Client: My target is a CpXC domain-containing protein from Thermococcus sp. 21S7: MSSSFVECKILSIKVPVKCLKCGNTFEVDAWIADEQTTEIKDMGPEVQRIIEYDGECPKCGNHLYFEIYSWEYPPGFLEEIEIDHKEGIDFT

My starting antibody Fv is: VH: QVQLKESGPGLVAPSQSLSITCTVSGFSLTTSYFHWVRQPPGKGLEWLGIIWGGDPKSYDSALMSRLSISKDNSKSQVFLKMNSLQSTDTAMYYCASGTYDLGGAIQYWGQGTLVTVSA VL: DVLMTQTPLSLPVSLGDQASISCRSSQILLNIIGYGQLEWYLQKPGQSPKLLIYKASNLFSGVPDRFSGSGSGTDFTLKISGVEAEDLGVYYCFQGDKDSSTFGGGTQLEIK

Predicted complex (target, then binder):
Amino acid sequence: MSSSFVECKILSIKVPVKCLKCGNTFEVDAWIADEQTTEIKDMGPEVQRIIEYDGECPKCGNHLYFEIYSWEYPPGFLEEIEIDHKEGIDFT
Amino acid sequence: QVQLKESGPGLVAPSQSLSITCTVSGFSLTTSYFHWVRQPPGKGLEWLGIIWGGDPKSYDSALMSRLSISKDNSKSQVFLKMNSLQSTDTAMYYCASGTYDLGGAIQYWGQGTLVTVSA
Amino acid sequence: DVLMTQTPLSLPVSLGDQASISCRSSQILLNIIGYGQLEWYLQKPGQSPKLLIYKASNLFSGVPDRFSGSGSGTDFTLKISGVEAEDLGVYYCFQGDKDSSTFGGGTQLEIK
């Protein structure tokens, strides 16, 4: 049985992306740079995450970067996403 | 340890109402959410509805006129009521839940209780 | 309401085979950042369902690593590399929304 600490906390997240230089599509392992409960509401906690990626396209070497804010509420449901910044990349 | 146990009537006559109690141990009802799910014999899982810790509820749209979910936090009990039963409501009924620790995943299931609607 | 379509309905395999089960939603599950609001469950004969995969691709604690999940948007896949006898049963995808949730119709994994 797992301890009182949650060991399945997500440290990174897979994001499907498209390189804008060569059109290659693939998944990246984006980093969860910050995570906090912003409020506890009637359906549980609202969790905000800052999700970042900084790397290169595996096909052409193009620099890829993004920073996204996400809000999960209720638990298990992605309520809102805001793309704060992106370079060289598009989502899908 | 977290446990969910359903207790229901077993056999119910058509047109009557069904009441099932889910008794919860191992965590607070106000910090969790509870699904009701049924499975007719030999068929797939059917979602019925959910009740959240702060009492918001949602129901399957086709069944919502016949369903009611409620809870008693002090008794650690969650309730399902279904009116106007027909033979097609014969199923195994489950309560199922999760805690916030896993980002909302549903990891706890009761063993289920069989309800048979028969004359 | 979201309709979840699973294919195939029945998947006969030999032990050691790779198995692949598909789940398609009638609406795009919002997933711009790549994780889905989709779960996979296994119901073994005579048992309650058990969680295998959450957020489309994350393996639940204690689940063997021969299981993997992938997909986004409307198309999701569960794969089993090297099927074992204990993997037999019915697999369900499940999608939640704050207003409603839906199970797929199920895929029975069975021995040829």

Where does it sit?

Consultant: Numbering sequentially along each chain, VH W52, P56 and Y100 gather around the target's D42 to P45 stretch and its P74 and P75. VL I32, I33 and Y35 cover a hydrophobic patch that includes target I13, I68, L78 and I81. Every structure and binding outcome here comes from computation, with nothing measured. Each step is compared with the parent, the best design so far.

Client: What about P to N at position 56 in VH, with S to Q at position 57 in VL?

Consultant: The pair ranks lower, with no reliable pose. VH P56 rests on target D42 and M43 in the parent, while VL S57 has no lasting contact. Losing proline's packing and rigidity is a plausible cause.

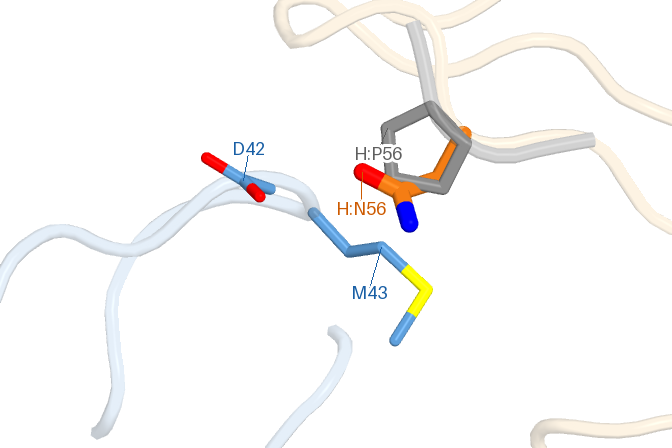
VH P to N at position 56 beside target D42 and M43, with the old side chain gray, the new one orange and the target's residues blue. These views use one predicted model apiece and draw its polar contacts as dashes; some don't hold up in repeat predictions, and the text doesn't count them.

Client: G to S at position 53 in VH, plus Q to N at position 37 and G to S at position 96 in VL?

Consultant: The rank is about the same, so the parent stays. VL N37 settles against target G76, which the glutamine only grazes, but VL I32 and I33 lose packing on target I83 and L78, respectively. Neither serine adds a firm contact.

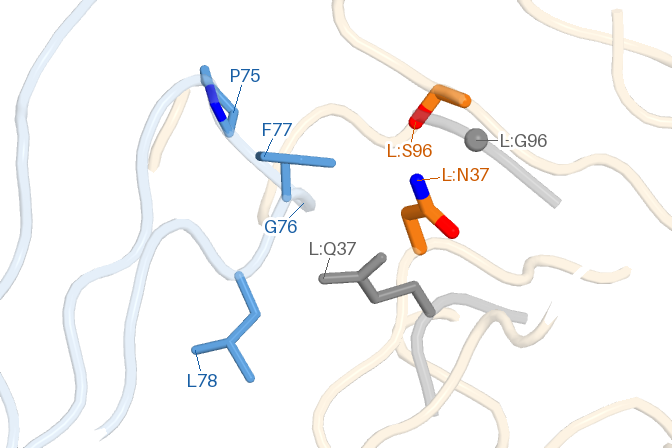
VL Q to N at position 37 and G to S at position 96, with target P75 to L78.

Client: D to Y at position 101 in VH, with L to W at position 30 and Q to H at position 37 in VL?

Consultant: These rank level with the parent, which stays. VL H37 packs against target G76, but VH 101 loses its contact with target V6. VL W30 merely brushes target L78, as leucine does, so its bulk seems to buy nothing.

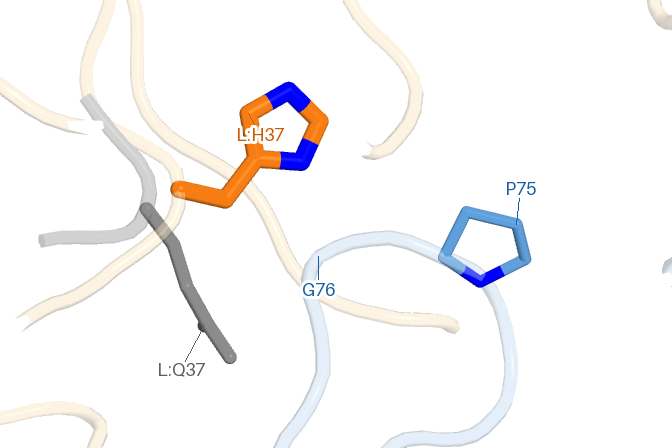
VL Q to H at position 37 near target P75 and G76, with the old binder overlaid on the new pose.

Client: Y to W at position 33 and Y to R at position 100 in VH, with Q to W at position 37 in VL?

Consultant: That ranks lower, and the pose is uncertain. The parent's VH Y100 lies on target G44, P45 and P75, a nonpolar surface that may suit a ring better than a charge. Either tryptophan could also contribute.

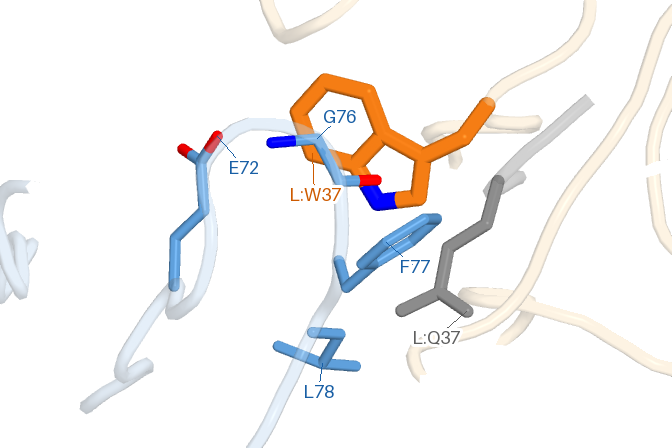
VL Q to W at position 37, with target E72, G76, F77 and L78.

Client: In VL, I to T at position 33, S to P at position 57 and G to S at position 96?

Consultant: The trio ranks lower, without a dependable pose. VL I33 normally nestles among target I13, I51, I68, L78 and I81. Smaller, polar threonine probably fits that patch poorly, though the proline could also distort CDR-L2.

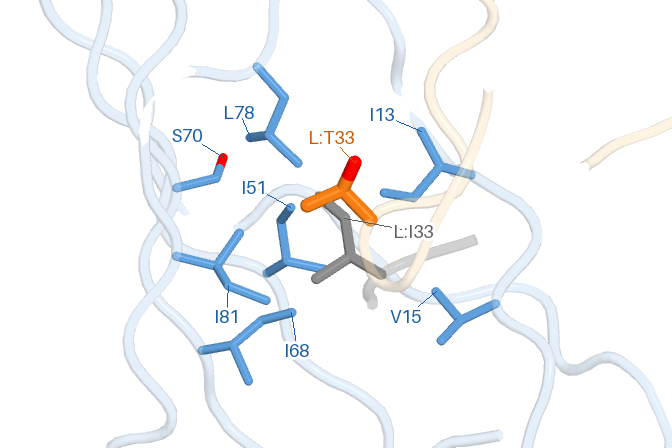
VL I to T at position 33 among target I13, I51, I68, L78 and I81.

Client: Y to W at position 100 in VH, and I to L at position 33 in VL?

Consultant: This ranks higher and becomes the parent. VH W100 keeps the tyrosine's contacts and adds target M43. VL L33 holds target I68, L78 and I81 while releasing I13 and I51. The broader ring may help, but neither change is tested alone.

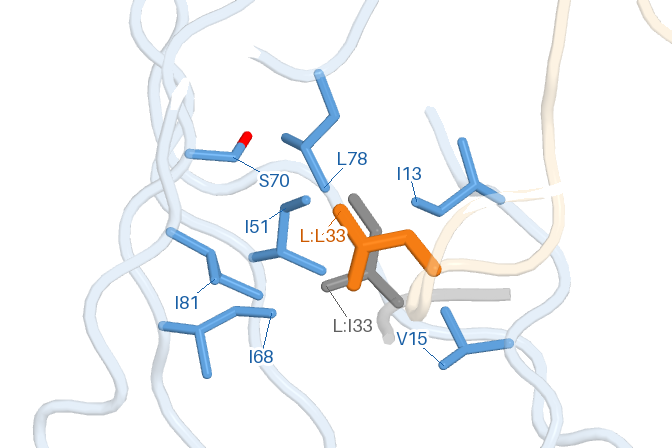
VL I to L at position 33 among target I13, I51, I68, L78 and I81.

Client: In VH, P to D at position 56 and D to F at position 101?

Consultant: It ranks far lower, and no trustworthy pose emerges. VH D101 has no stable contact to lose in this parent. Replacing VH P56 removes packing and would put an acid near target D42, so repulsion is a reasonable suspect.

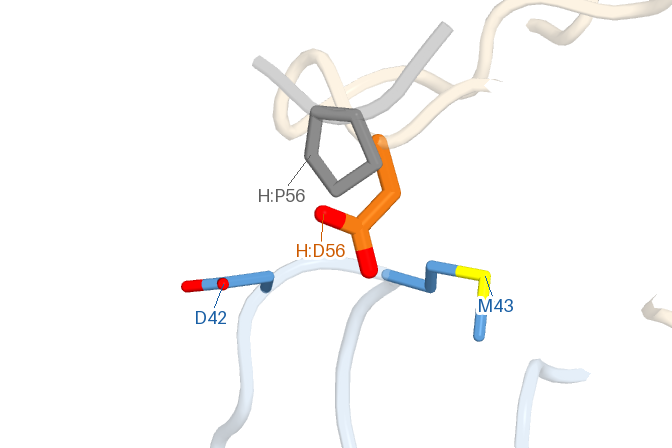
VH P to D at position 56 beside target D42 and M43.

Client: W to Y at position 100 and D to F at position 101 in VH, with Y to Q at position 35 in VL?

Consultant: The combination ranks far higher and is the new parent. The pose shifts, and VL 35 trades a hydrogen bond to target E72 for one to the backbone of target K14. VH Y33 and W52 gain packing on target P75.

VH Y100 gives up the tryptophan's packing, and both it and VH F101 touch the target only lightly, so their contacts don't explain the gain. Slim, flexible glutamine may allow a better seating.

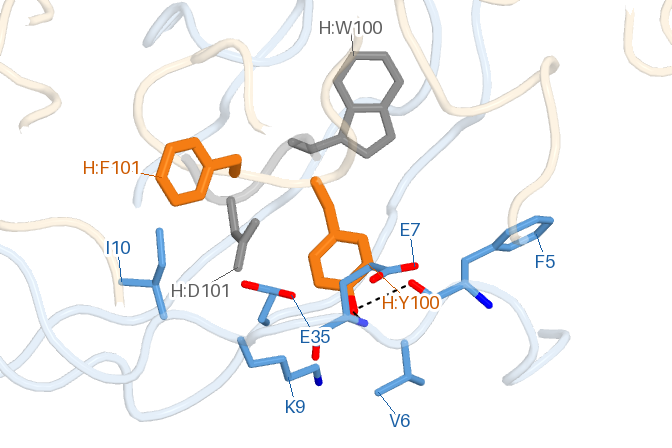
VH W to Y at position 100 and D to F at position 101 near target E7, I10 and E35, with the old binder overlaid on the new pose.

Client: In VL, I to L at position 32, Q to N at position 37 and K to P at position 98?

Consultant: These rank far lower. The pose moves, and VL 32 goes from packing on target L78, E80 and I81 to glancing contacts. VL N37, perhaps too short, loses glutamine's hydrogen bond to the target G76 backbone. VL P98 keeps target P74 and adds F77, apparently without compensating.

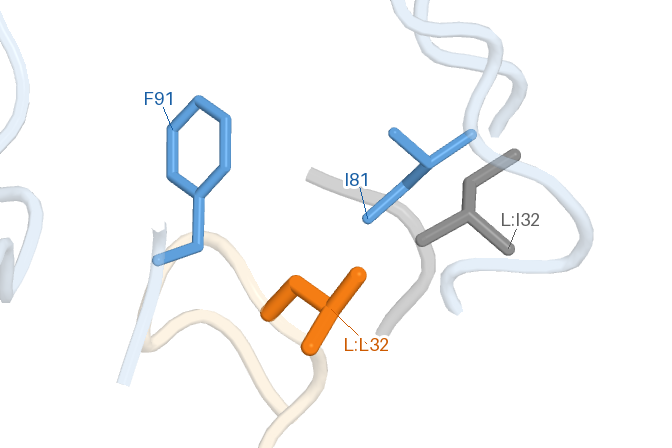
VL I to L at position 32 near target I81 and F91, with the old binder overlaid on the new pose.

Client: S to K at position 28 and Y to I at position 33 in VH, with N to G at position 58 in VL?

Consultant: The design ranks far lower and has no convincing pose. In the parent, VH Y33 packs on target P75, and VL N58 lies against target K14 and hydrogen-bonds to its backbone. Either loss seems likelier to matter than that of peripheral VH S28.

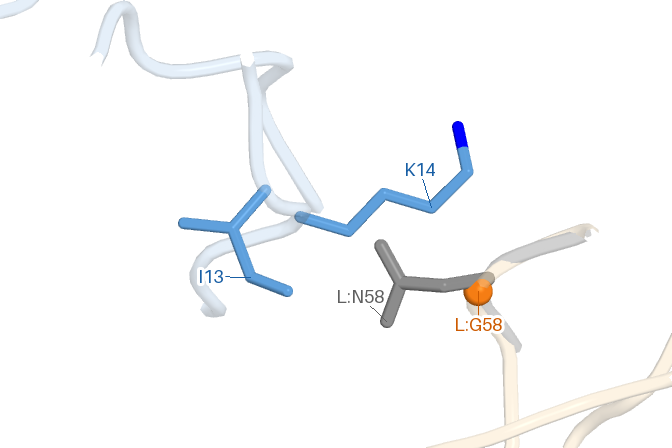
VL N to G at position 58 beside target I13 and K14, with the variant overlaid on the earlier pose.

Client: G to F at position 54 in VH, and S to F at position 57 in VL?

Consultant: Together they rank far lower, and the binder shifts. VH F54 packs on target D42 but loses glycine's backbone hydrogen bond to it. VL F57 cannot replace serine's hydrogen bond to target E27. The rings appear to cost useful polar contacts.

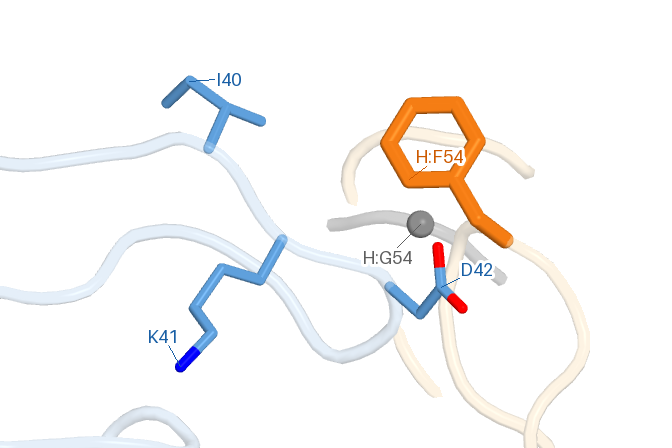
VH G to F at position 54 beside target I40, K41 and D42.

Client: Y to N at position 100 in VH, with L to V at position 33 and D to V at position 97 in VL?

Consultant: This set ranks far lower, with the pose unresolved. The parent's VL L33 reaches target V15, I68, L78 and F91, and shorter valine may underfill that space. The other two positions make only light contacts, but I can't exclude them.

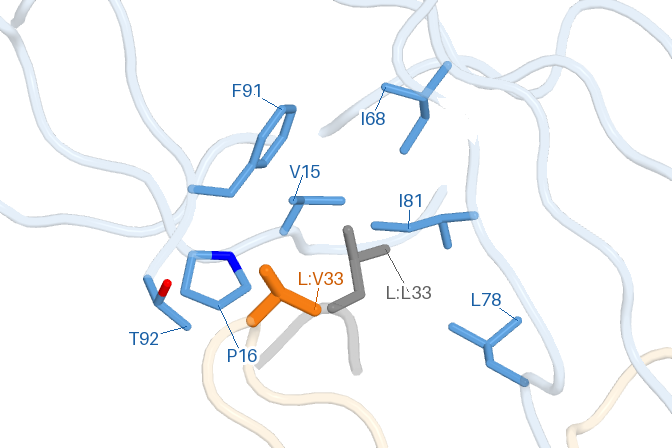
VL L to V at position 33 among target V15, I68, L78 and F91, with the variant overlaid on the earlier pose.

Client: In VL, S to F at position 61 and G to P at position 96?

Consultant: The pair ranks higher and is carried forward. Where serine just skims target C8, VL F61 spreads over C8, K9 and I10, which suggests useful nonpolar burial. VL P96 only grazes target F77, as glycine does, but may steady its loop, where VL K98 now packs on F77.

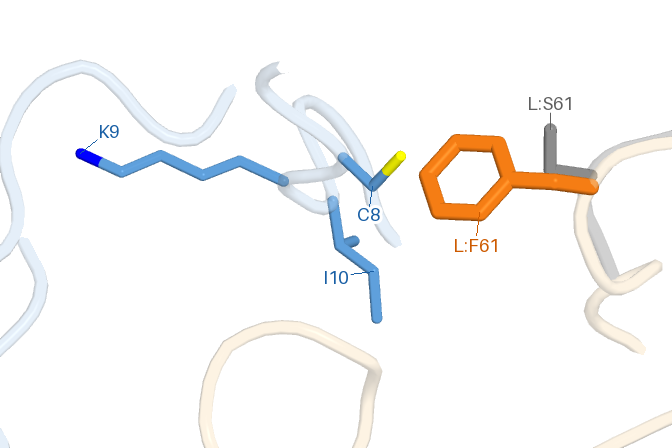
VL S to F at position 61 beside target C8, K9 and I10.

Client: In VL, Q to Y at position 35 and F to S at position 61?

Consultant: That ranks far lower. VL Y35 packs on target I13 and L78 but gives up the K14 backbone bond, while VL S61 loses the ring's contacts. VH Y100 also loses a backbone hydrogen bond to target R49. The cost can't be split between the two reversals.

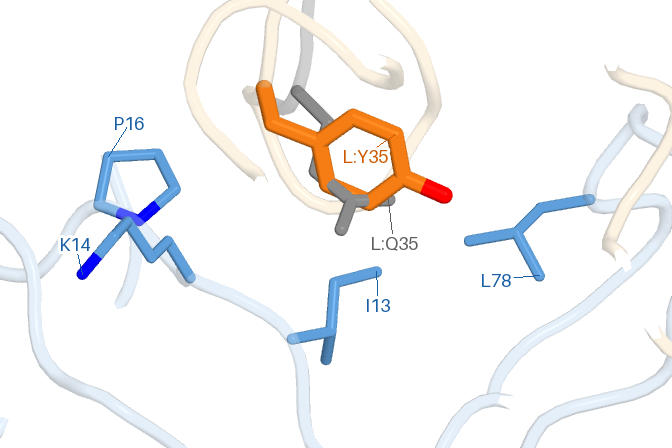
VL Q to Y at position 35, with target I13, K14, P16 and L78.

Client: Y to D at position 33 in VH, with G to R at position 34 and Q to K at position 37 in VL?

Consultant: The result ranks far lower, in a shifted pose. VH D33 loses the packing on target P75, and VL K37 loses the bond to the target G76 backbone. VL R34 gains packing on target P16, but these largely uncharged surfaces probably offer charges little.

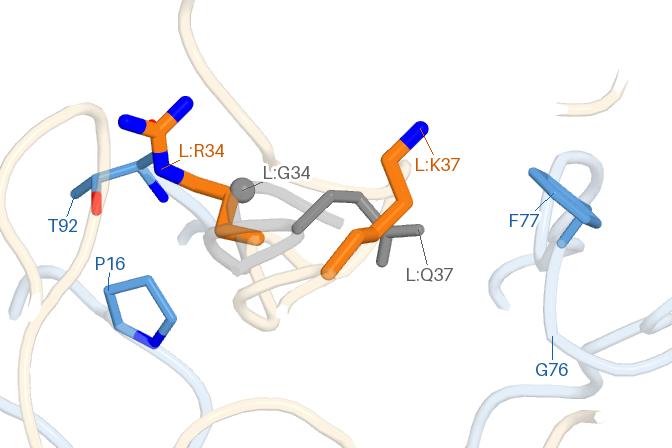
VL G to R at position 34 and Q to K at position 37, with target P16, G76, F77 and T92.

Client: G to S at position 104 in VH, with Y to A at position 54 and D to W at position 97 in VL?

Consultant: It ranks lower. Framework residue VL Y54 packs on target I10, which alanine seems too short to reach. The pose shifts, and VL F61 also loses I10, although VH F101 and L102 move onto it. VH S104 and VL W97 make only faint contacts.

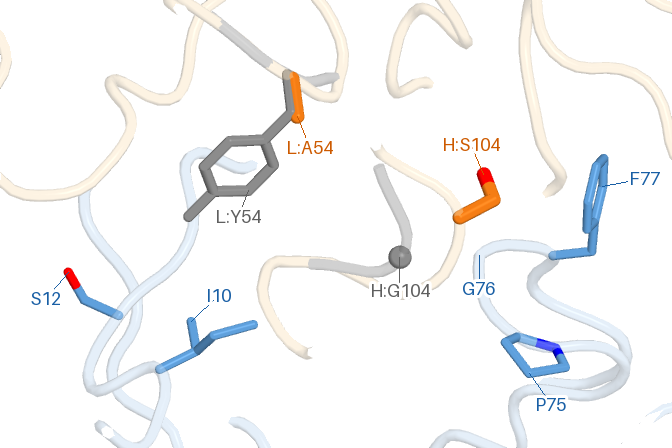
VH G to S at position 104 and VL Y to A at position 54, with target I10, S12 and P75 to F77.

Client: In VH, T to G at position 30 and G to V at position 54?

Consultant: The rank is essentially unchanged, and the parent stays. VH 30 loses only a slight touch on target G44. VH V54 packs on target D42 and, unlike phenylalanine, keeps the backbone bond, so a modest side chain appears acceptable.

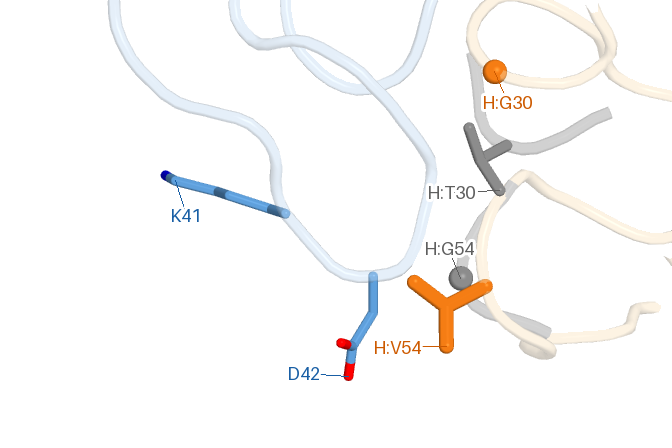
VH G to V at position 54 and T to G at position 30, with target K41 and D42.

Client: In VL, I to H at position 32 and Q to Y at position 35?

Consultant: They rank far lower, leaving no credible pose. Polar histidine may suit target L78 and I81 less well than isoleucine, and tyrosine again displaces the glutamine that bonds to the target K14 backbone.

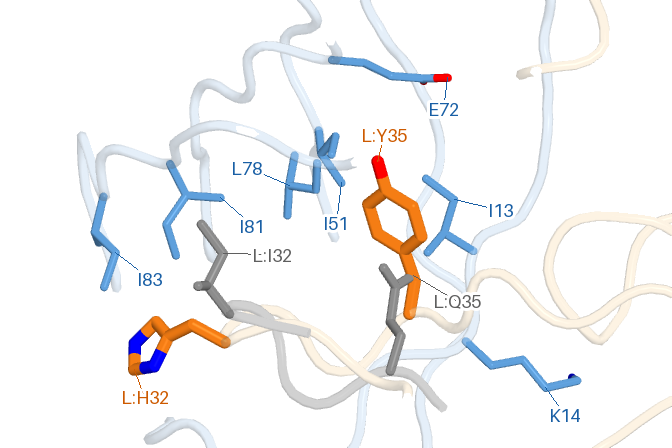
VL I to H at position 32 and Q to Y at position 35, with target I13, K14, L78 and I81.

Client: Which design is best overall?

Consultant: The one carrying VH F101 and VL L33, Q35, F61 and P96. It ranks far higher than the start, with a confidently predicted interface: VH: QVQLKESGPGLVAPSQSLSITCTVSGFSLTTSYFHWVRQPPGKGLEWLGIIWGGDPKSYDSALMSRLSISKDNSKSQVFLKMNSLQSTDTAMYYCASGTYFLGGAIQYWGQGTLVTVSA VL: DVLMTQTPLSLPVSLGDQASISCRSSQILLNILGQGQLEWYLQKPGQSPKLLIYKASNLFFGVPDRFSGSGSGTDFTLKISGVEAEDLGVYYCFQPDKDSSTFGGGTQLEIK

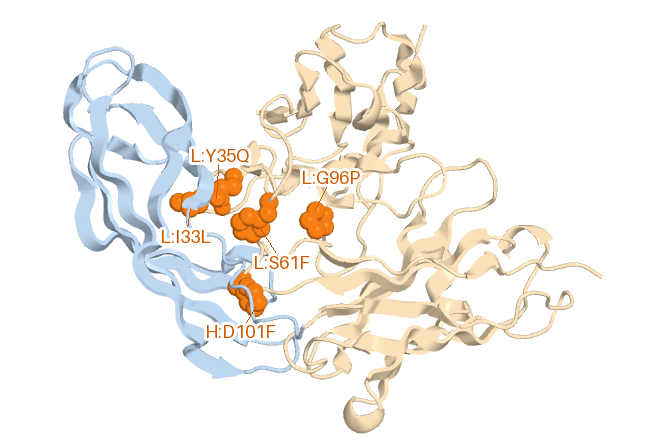
The final complex, with the target pale blue, the binder pale orange and side chains that differ from the start as orange spheres.

Client: So what does this target want?

Consultant: The predictions favor aliphatic side chains at VL 32 and 33, here isoleucine and leucine, on the patch around target I68, L78 and I81. They favor aromatics at VH 33, 52 and 100 around target P75, and at VL 54, VL 61 and VH 101 along target C8 to I10. Proline at VH 56 suits target D42 and M43.

Polar partners complete the modelled interface: VL Q35 and N58 for the target K14 backbone, VL Q37 for the G76 backbone, and VL S57 for E27.

Avoid smaller or polar residues at VL 33, an acid at VH 56, bulky rings at VH 54 or VL 57, and tyrosine at VL 35 in this pose. Every step combines changes, so each single-position preference remains an inference.